Substitutions in a minibinder against a TNT domain-containing protein

The target is a TNT domain-containing protein from Bacillota, and the sequence shown may be a single domain of it.

Target sequence: MKIPENIKKWNYPPSEELYKKYEDVYKNPKYYDQETGEIHWPPNDGFVSGTQKVETLHPGMKLDIYGNPTGSFLAPESDSFPSRALAPHSEQAPYYVYEVIADFEVTSGKIAPWFDQPGGGTQIIKYKPNGRTYSIEELIELEIIKQIKP

Starting binder sequence: QVDSLRTRADYEAYADELARRYGGSAEGRAFARRYEKVRRIDPDDDEFFMQVMRLVILRLFRELARAAQ

Computed backbone of the complex, before any changes:
């Protein structure tokens, strides 16, 4: 299956493998600007409205991410890939597992459907008081979590 | 005496004292580097600051105790 010429011109075009699997998502202007390939992220940081809650993570809990630790979104290890409602490129992104090593409060909540994925998993974010987020790198630097995989 | 600290300012004052007191040791220098990162926690996020600072202080004491064996 050949990637359309307009999509080949995107700044970060999909691989042929991803395009075959997620063609309907890549062609959908709800999710991607069809001229530039810019991703249209879900509203509300991807939460189902009203499901956000503050909870404490405890030492030994396992969290994972697809993508670089410059991001801020974590999930409980073992949540299925479709339950995370991630953009297609995340399937080929580096995968990391982190372990919580100190008690700390986070916001968790239910993941809304996006990218034609069902969602329904849990996402975990540490917010700053100003509404921005602590990155995974910042949490590692503070020694609140540590990378255990790879 | 970390358990007697109540506010962000209390933790900062104690951390400043510990950095001065132990700054001549490898353990104290590691503490100072960790403390510098903890200082970057949002100034309005006192609860998170205190939680992390307590962990860093307790780690200093564990490392000092281990070095003394």

All structures and effects described here are computed, not measured, and may differ from real binding.

The first step places glutamate in place of Asp10, a residue in the binder's first helix that makes no steady contact with the target. The variant has higher predicted affinity than the starting design and becomes the parent sequence, the best design so far, on which further substitutions are made. Glu10 also stays clear of the target, and binder Leu55 loses its packing against target Ala102. The contacts do not explain the gain.

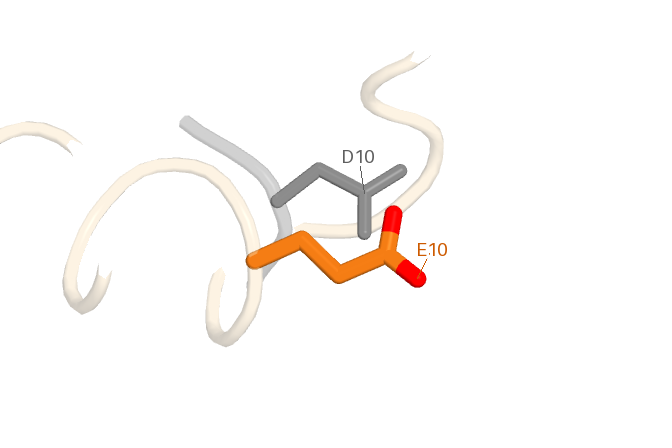
Glutamate (orange) in place of Asp10 (gray), with no target residue, blue in other close-ups, near enough to be drawn. Only one of the repeated predictions is pictured each time, with dashes for its possible hydrogen bonds; only those that persist from model to model count as bonds in the text.

The second step introduces glutamine in place of Asp42, which lies in the loop between the binder's second and third helices and rests against target Pro129. In this model, the substitution appears to weaken binding, and it is not kept. Gln42 leaves Pro129 and only grazes target Arg132, so the longer side chain may fit less well beside this target loop.

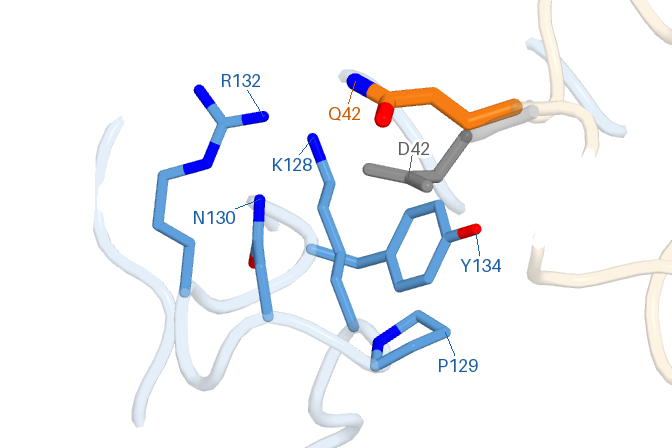
Glutamine in place of Asp42, with target Lys128, Pro129, Asn130, Arg132 and Tyr134.

Next comes histidine in place of Arg59, a third-helix residue that forms a salt bridge with target Glu143. The model estimates that this greatly diminishes binding, and the parent sequence stands. No reliable bound arrangement emerges. Histidine is shorter and mostly uncharged, but without a dependable structure the decline cannot be assigned to the missing salt bridge.

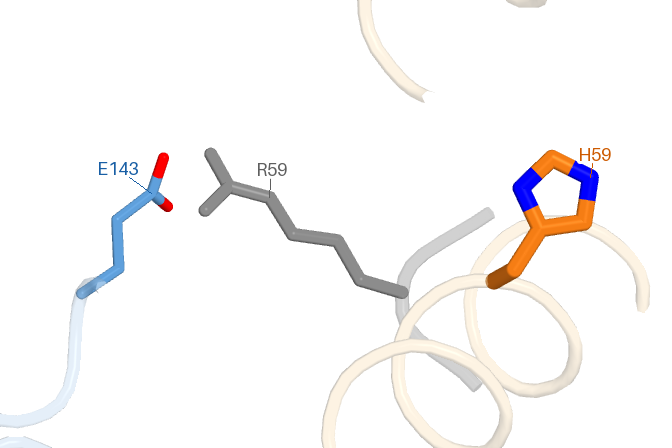
Histidine in place of Arg59 near target Glu143, with the variant superimposed on the earlier design's pose.

The fourth step tests phenylalanine in place of Ile41, which packs from the second helix against target Leu142. Predicted affinity is far lower than that of the parent sequence, which is retained. The model cannot place this variant with confidence. Both side chains are hydrophobic, so shape is the likelier problem: a broad, rigid ring may not fit where branched isoleucine does.

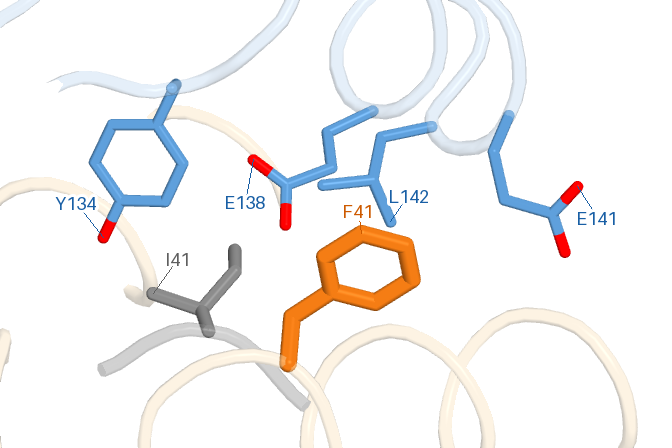
Phenylalanine in place of Ile41, with target Tyr134, Glu138, Glu141 and Leu142.

The fifth step puts tryptophan in place of Phe48, a third-helix residue lying against target Lys126, Tyr134 and Leu142. In the model, this leaves the binder much worse at binding, and the substitution is dropped. The position of the binder is again uncertain. The larger double ring plausibly disturbs the fit against this largely nonpolar patch.

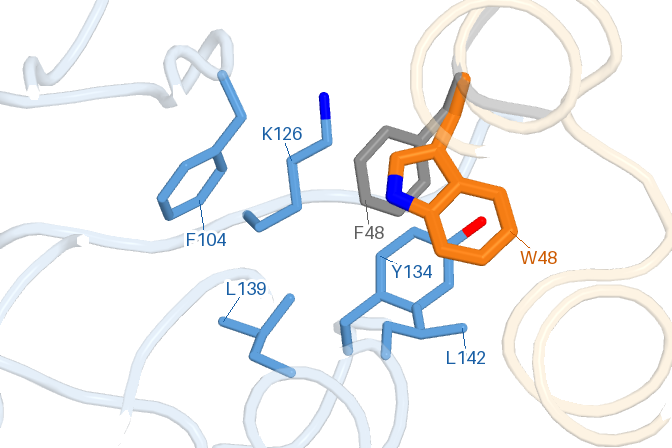
Tryptophan in place of Phe48, overlaid on the earlier design's pose, with target Phe104, Lys126, Tyr134, Leu139 and Leu142.

The sixth step places arginine in place of Leu55, which makes only glancing contact from the third helix with target Ala102 and Ile144. The model estimates that this boosts binding, and the variant becomes the parent sequence. Arg55 packs against target Ala102 and Glu143 and hydrogen bonds to the backbone of target Leu142 and Glu143. Its long chain probably preserves nonpolar contact while delivering hydrogen-bond donors, which leucine's side chain lacks, to an acidic part of the surface.

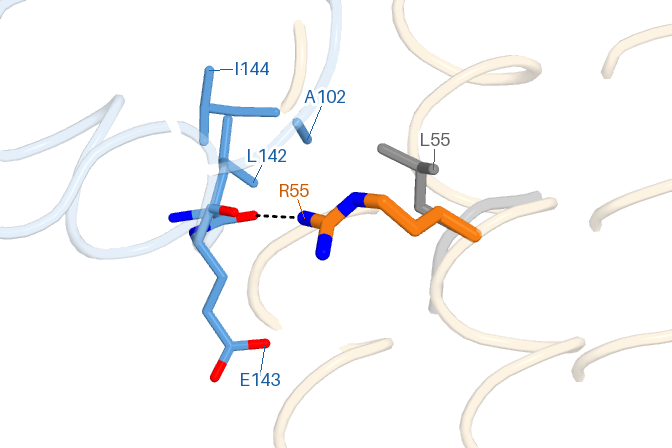
Arginine in place of Leu55, with target Ala102, Leu142, Glu143 and Ile144.

Leucine in place of Ala30 follows, at a second-helix position with no lasting target contact. The variant and the parent sequence have similar predicted affinity, so the substitution is not carried forward. Leu30 does not engage the target either, which suggests that the added bulk has nothing there to pack against.

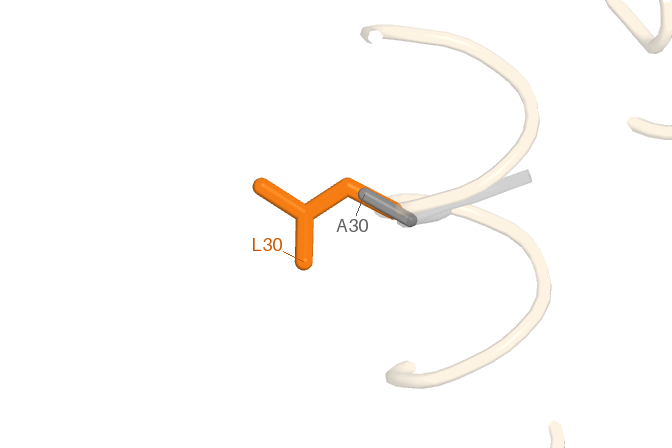
Leucine in place of Ala30, with no target residue close enough to be drawn.

The eighth step introduces phenylalanine in place of Arg40, a second-helix residue that forms a salt bridge with target Glu141. Binding appears much weaker in this model, and the parent sequence is unchanged. Phe40 holds no steady contact with the target. An uncharged ring cannot pair with a carboxylate, so the likely cost is a salt bridge lost with no packing in return.

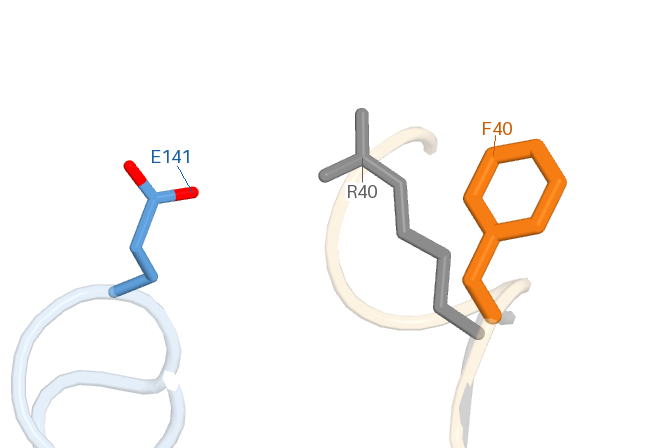
Phenylalanine in place of Arg40, with target Glu141.

The ninth step combines serine in place of Val38, alanine in place of Asp42 and proline in place of Arg55. In the parent sequence, second-helix Val38 brushes target Leu142, Asp42 rests on target Pro129, and Arg55 contacts target Ala102, Leu142 and Glu143. The model estimates a large loss of binding, and the set is discarded. It finds no dependable arrangement for the complex. Proline cannot make arginine's hydrogen bonds and tends to disrupt helices, but its effect cannot be separated from those of the other substitutions.

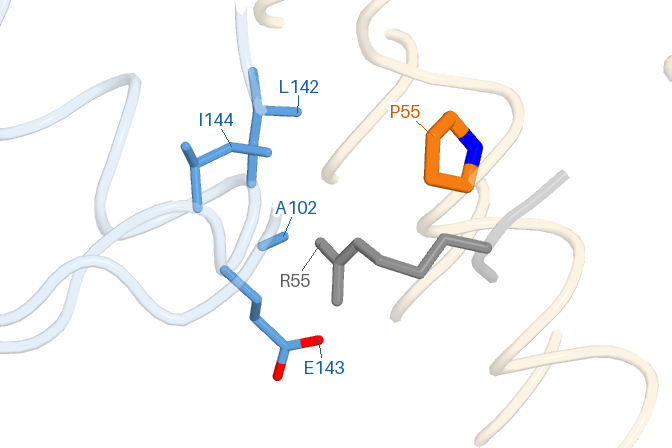
Proline in place of Arg55, overlaid on the earlier design's pose, with target Ala102, Leu142, Glu143 and Ile144.

The tenth step tests asparagine in place of Asp42, the binder loop residue that packs against target Pro129. Predicted affinity is lower, and the parent sequence stays. Asn42 has no stable target contact, although binder Ile41 gains packing against target Glu138. As with glutamine, the Pro129 contact may be lost without an adequate replacement. Because asparagine matches aspartate in size, length alone cannot account for both results.

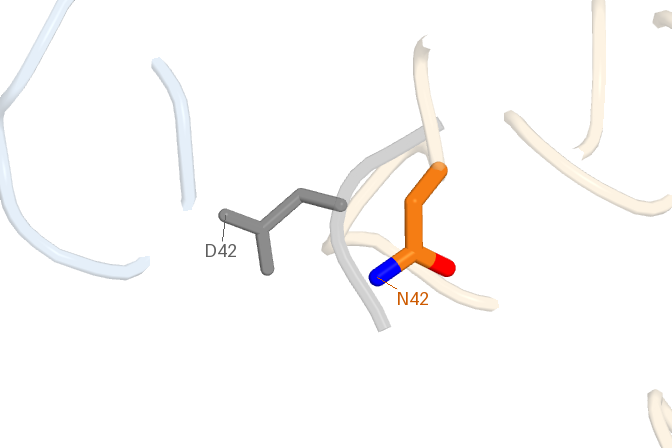
Asparagine in place of Asp42, with the earlier binder superimposed on the new pose and no target residue near enough to be drawn.

The eleventh step puts glycine in place of Ile41, the binder residue packed against target Leu142. In this model, the binder appears far worse at binding, and the substitution is not kept. Gly41 makes no steady contact, and binder Asp44 comes away from target Pro129, while binder Asp42 gains contact with target Lys128. Glycine removes the hydrophobic side chain and may also loosen the helix. Together with the phenylalanine result, this suggests that the site suits a medium-sized aliphatic residue.

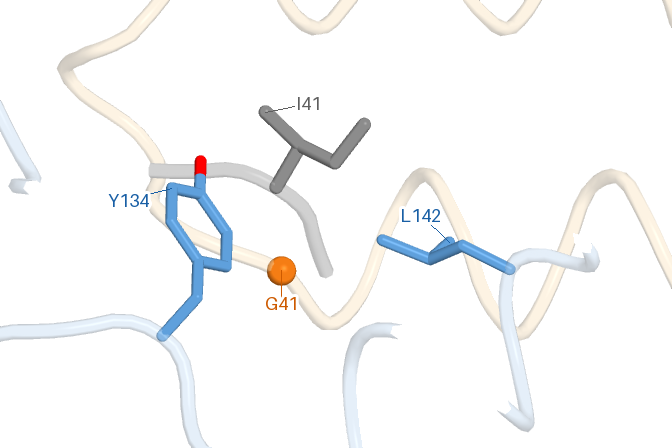
Glycine in place of Ile41, with target Tyr134 and Leu142.

The twelfth step places glutamine in place of Arg55, which packs against target Ala102 and Glu143 and hydrogen bonds to the target backbone. The model estimates that binding falls sharply, so arginine remains. Gln55 makes only faint contact with Ala102 and forms none of those hydrogen bonds. Target Ile144 gains contact with binder Val52 but loses it with binder Phe48. Polarity alone seems insufficient here, perhaps because glutamine offers neither arginine's reach nor leucine's nonpolar bulk.

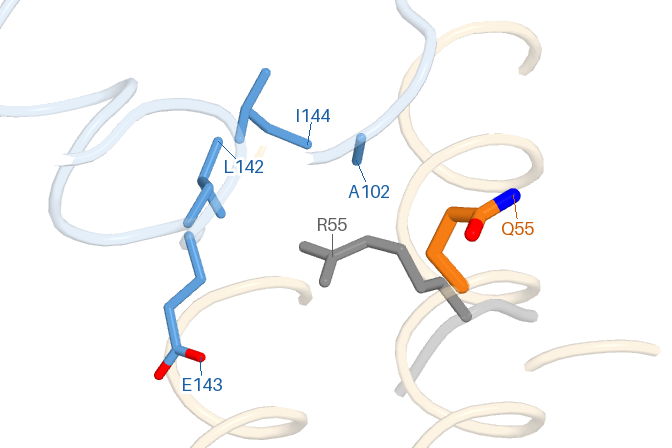
Glutamine in place of Arg55, with target Ala102, Leu142, Glu143 and Ile144.

The thirteenth step combines serine in place of Gln1, threonine in place of Asp42 and leucine in place of Arg59. Gln1 has no steady target contact, Asp42 lies against target Pro129, and Arg59 pairs with target Glu143. The variant has higher predicted affinity and becomes the parent sequence with all three substitutions. Ser1 and Leu59 make no steady contact, whereas Thr42 packs against target Tyr134. Binder Ile41 adds packing against target Tyr134, Glu138 and Glu141, and binder Asp44 loses its packing on Pro129. Closer packing around binder positions 41 and 42 may underlie the gain, though no single substitution can be credited. The Arg59 salt bridge appears dispensable in this setting, so its loss may not explain the earlier histidine result.

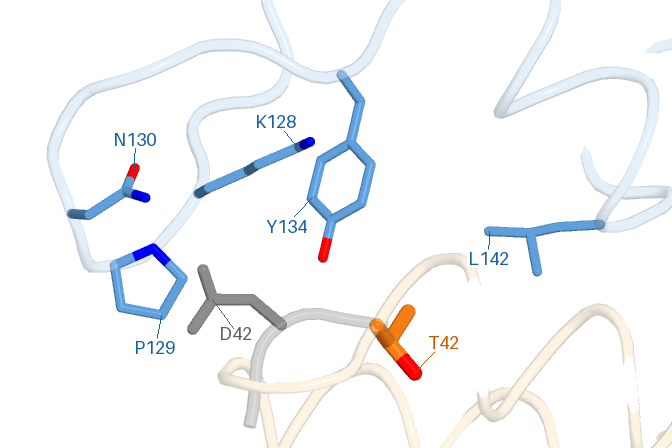
Threonine in place of Asp42, with target Lys128, Pro129, Asn130, Tyr134 and Leu142.

The fourteenth step introduces lysine in place of Arg34, tryptophan in place of Phe48 and tryptophan in place of Arg55. Second-helix Arg34 packs against and forms a salt bridge with target Glu143, and Phe48 contacts target Lys126, Tyr134, Leu139 and Leu142. Arg55 rests on target Ala102 and hydrogen bonds to the Glu143 backbone. In this model, the combination appears to weaken binding greatly, and it is set aside. Lys34 preserves both interactions, while Trp55 keeps the packing but loses the hydrogen bond. Trp48 reaches target Phe104 and Ile144 but leaves Leu139. Since tryptophan at position 48 is also unfavorable alone, it is a plausible contributor despite its wider reach.

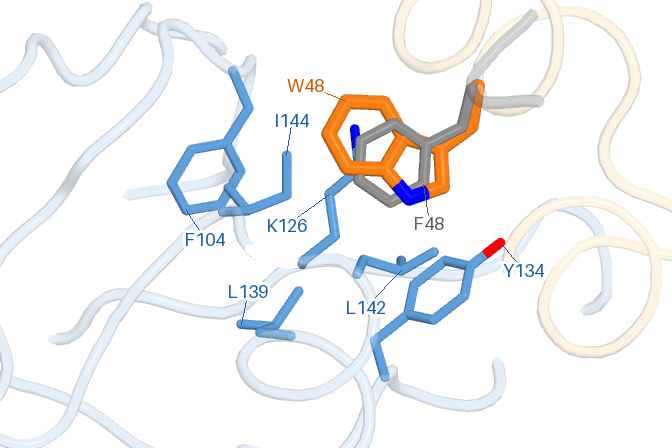
Tryptophan in place of Phe48, with target Phe104, Lys126, Tyr134, Leu139, Leu142 and Ile144.

Serine in place of Asp44 comes next, at a binder loop position that now only skims target Pro129. The model estimates essentially no change in binding, and the parent sequence is retained. Ser44 touches Pro129 just as lightly, suggesting that the negative charge contributes little here.

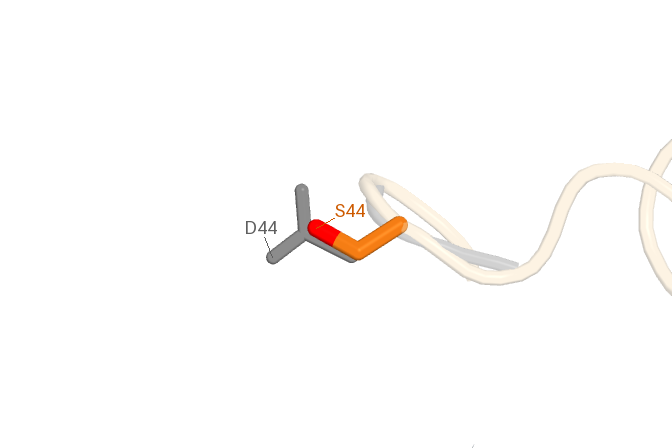
Serine in place of Asp44, with no target residue close enough to be drawn.

The sixteenth step combines arginine in place of Tyr14, proline in place of Asp46 and histidine in place of Arg55. Tyr14 in the first helix and Asp46 in the third have no steady target contact, while Arg55 contacts target Ala102 and the Glu143 backbone. Predicted affinity is similar to that of the parent sequence, and the set is not adopted. Arg14 and Pro46 remain off the interface, and His55 keeps the Ala102 packing without the hydrogen bond. Binder Phe48 gains contact with target Phe104, and binder Gln51 packs against target Glu105 and hydrogen bonds to its backbone. These additions may offset the lost bond, although the individual effects are unresolved.

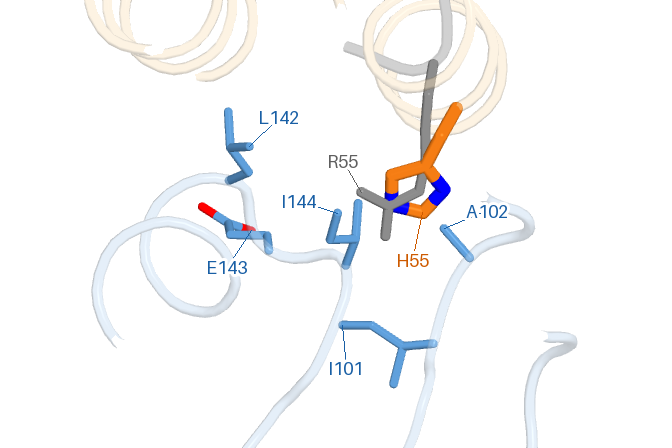
Histidine in place of Arg55, with target Ile101, Ala102, Leu142, Glu143 and Ile144.

The best design overall is the one from the thirteenth step, carrying Ser1, Glu10, Thr42, Arg55 and Leu59. Its predicted binding is far stronger than that of the starting design, and its interface is modelled with confidence.

Final binder sequence: SVDSLRTRAEYEAYADELARRYGGSAEGRAFARRYEKVRRITPDDDEFFMQVMRRVILLLFRELARAAQ

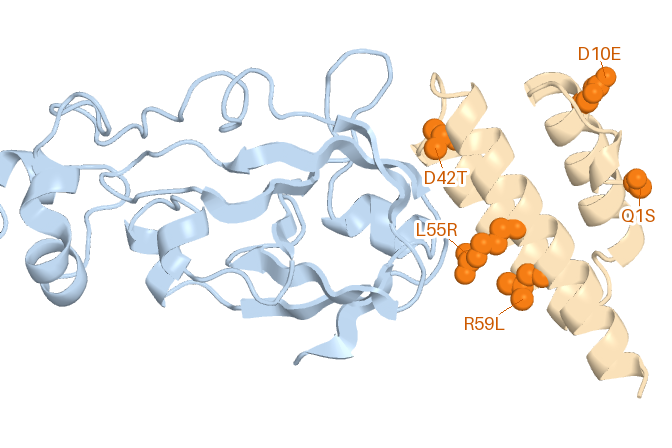
The final complex, with the target pale blue, the binder pale orange and side chains that differ from the start as orange spheres.

For this target, the predictions favor a closely fitted hydrophobic center around target Tyr134 and Leu142. The binder supplies it with branched aliphatic Ile41 and aromatic Phe48, supported by Val38 against Leu142 and Thr42 against Tyr134. Around this center, they favor positive side chains facing the target's glutamates: binder Arg40 pairs with Glu141 and binder Arg34 with Glu143. At binder position 55, arginine is the best-supported choice, packing on target Ala102 while hydrogen bonding to the Glu143 backbone. Binder Asp45 packs on target Pro129 and hydrogen bonds to Tyr134, and binder Gln51 hydrogen bonds to the backbone of target Asp103, although neither position is varied here.

The predictions disfavor phenylalanine at binder position 40, phenylalanine or glycine at 41, glutamine or asparagine at 42, tryptophan at 48, glutamine at 55 and histidine at 59. Proline within the third helix at position 55 is also suspect, though tested only in combination. Overall, they favor a binder that matches side-chain size to the hydrophobic patch and meets the neighboring acidic residues and backbone with long, positively charged side chains.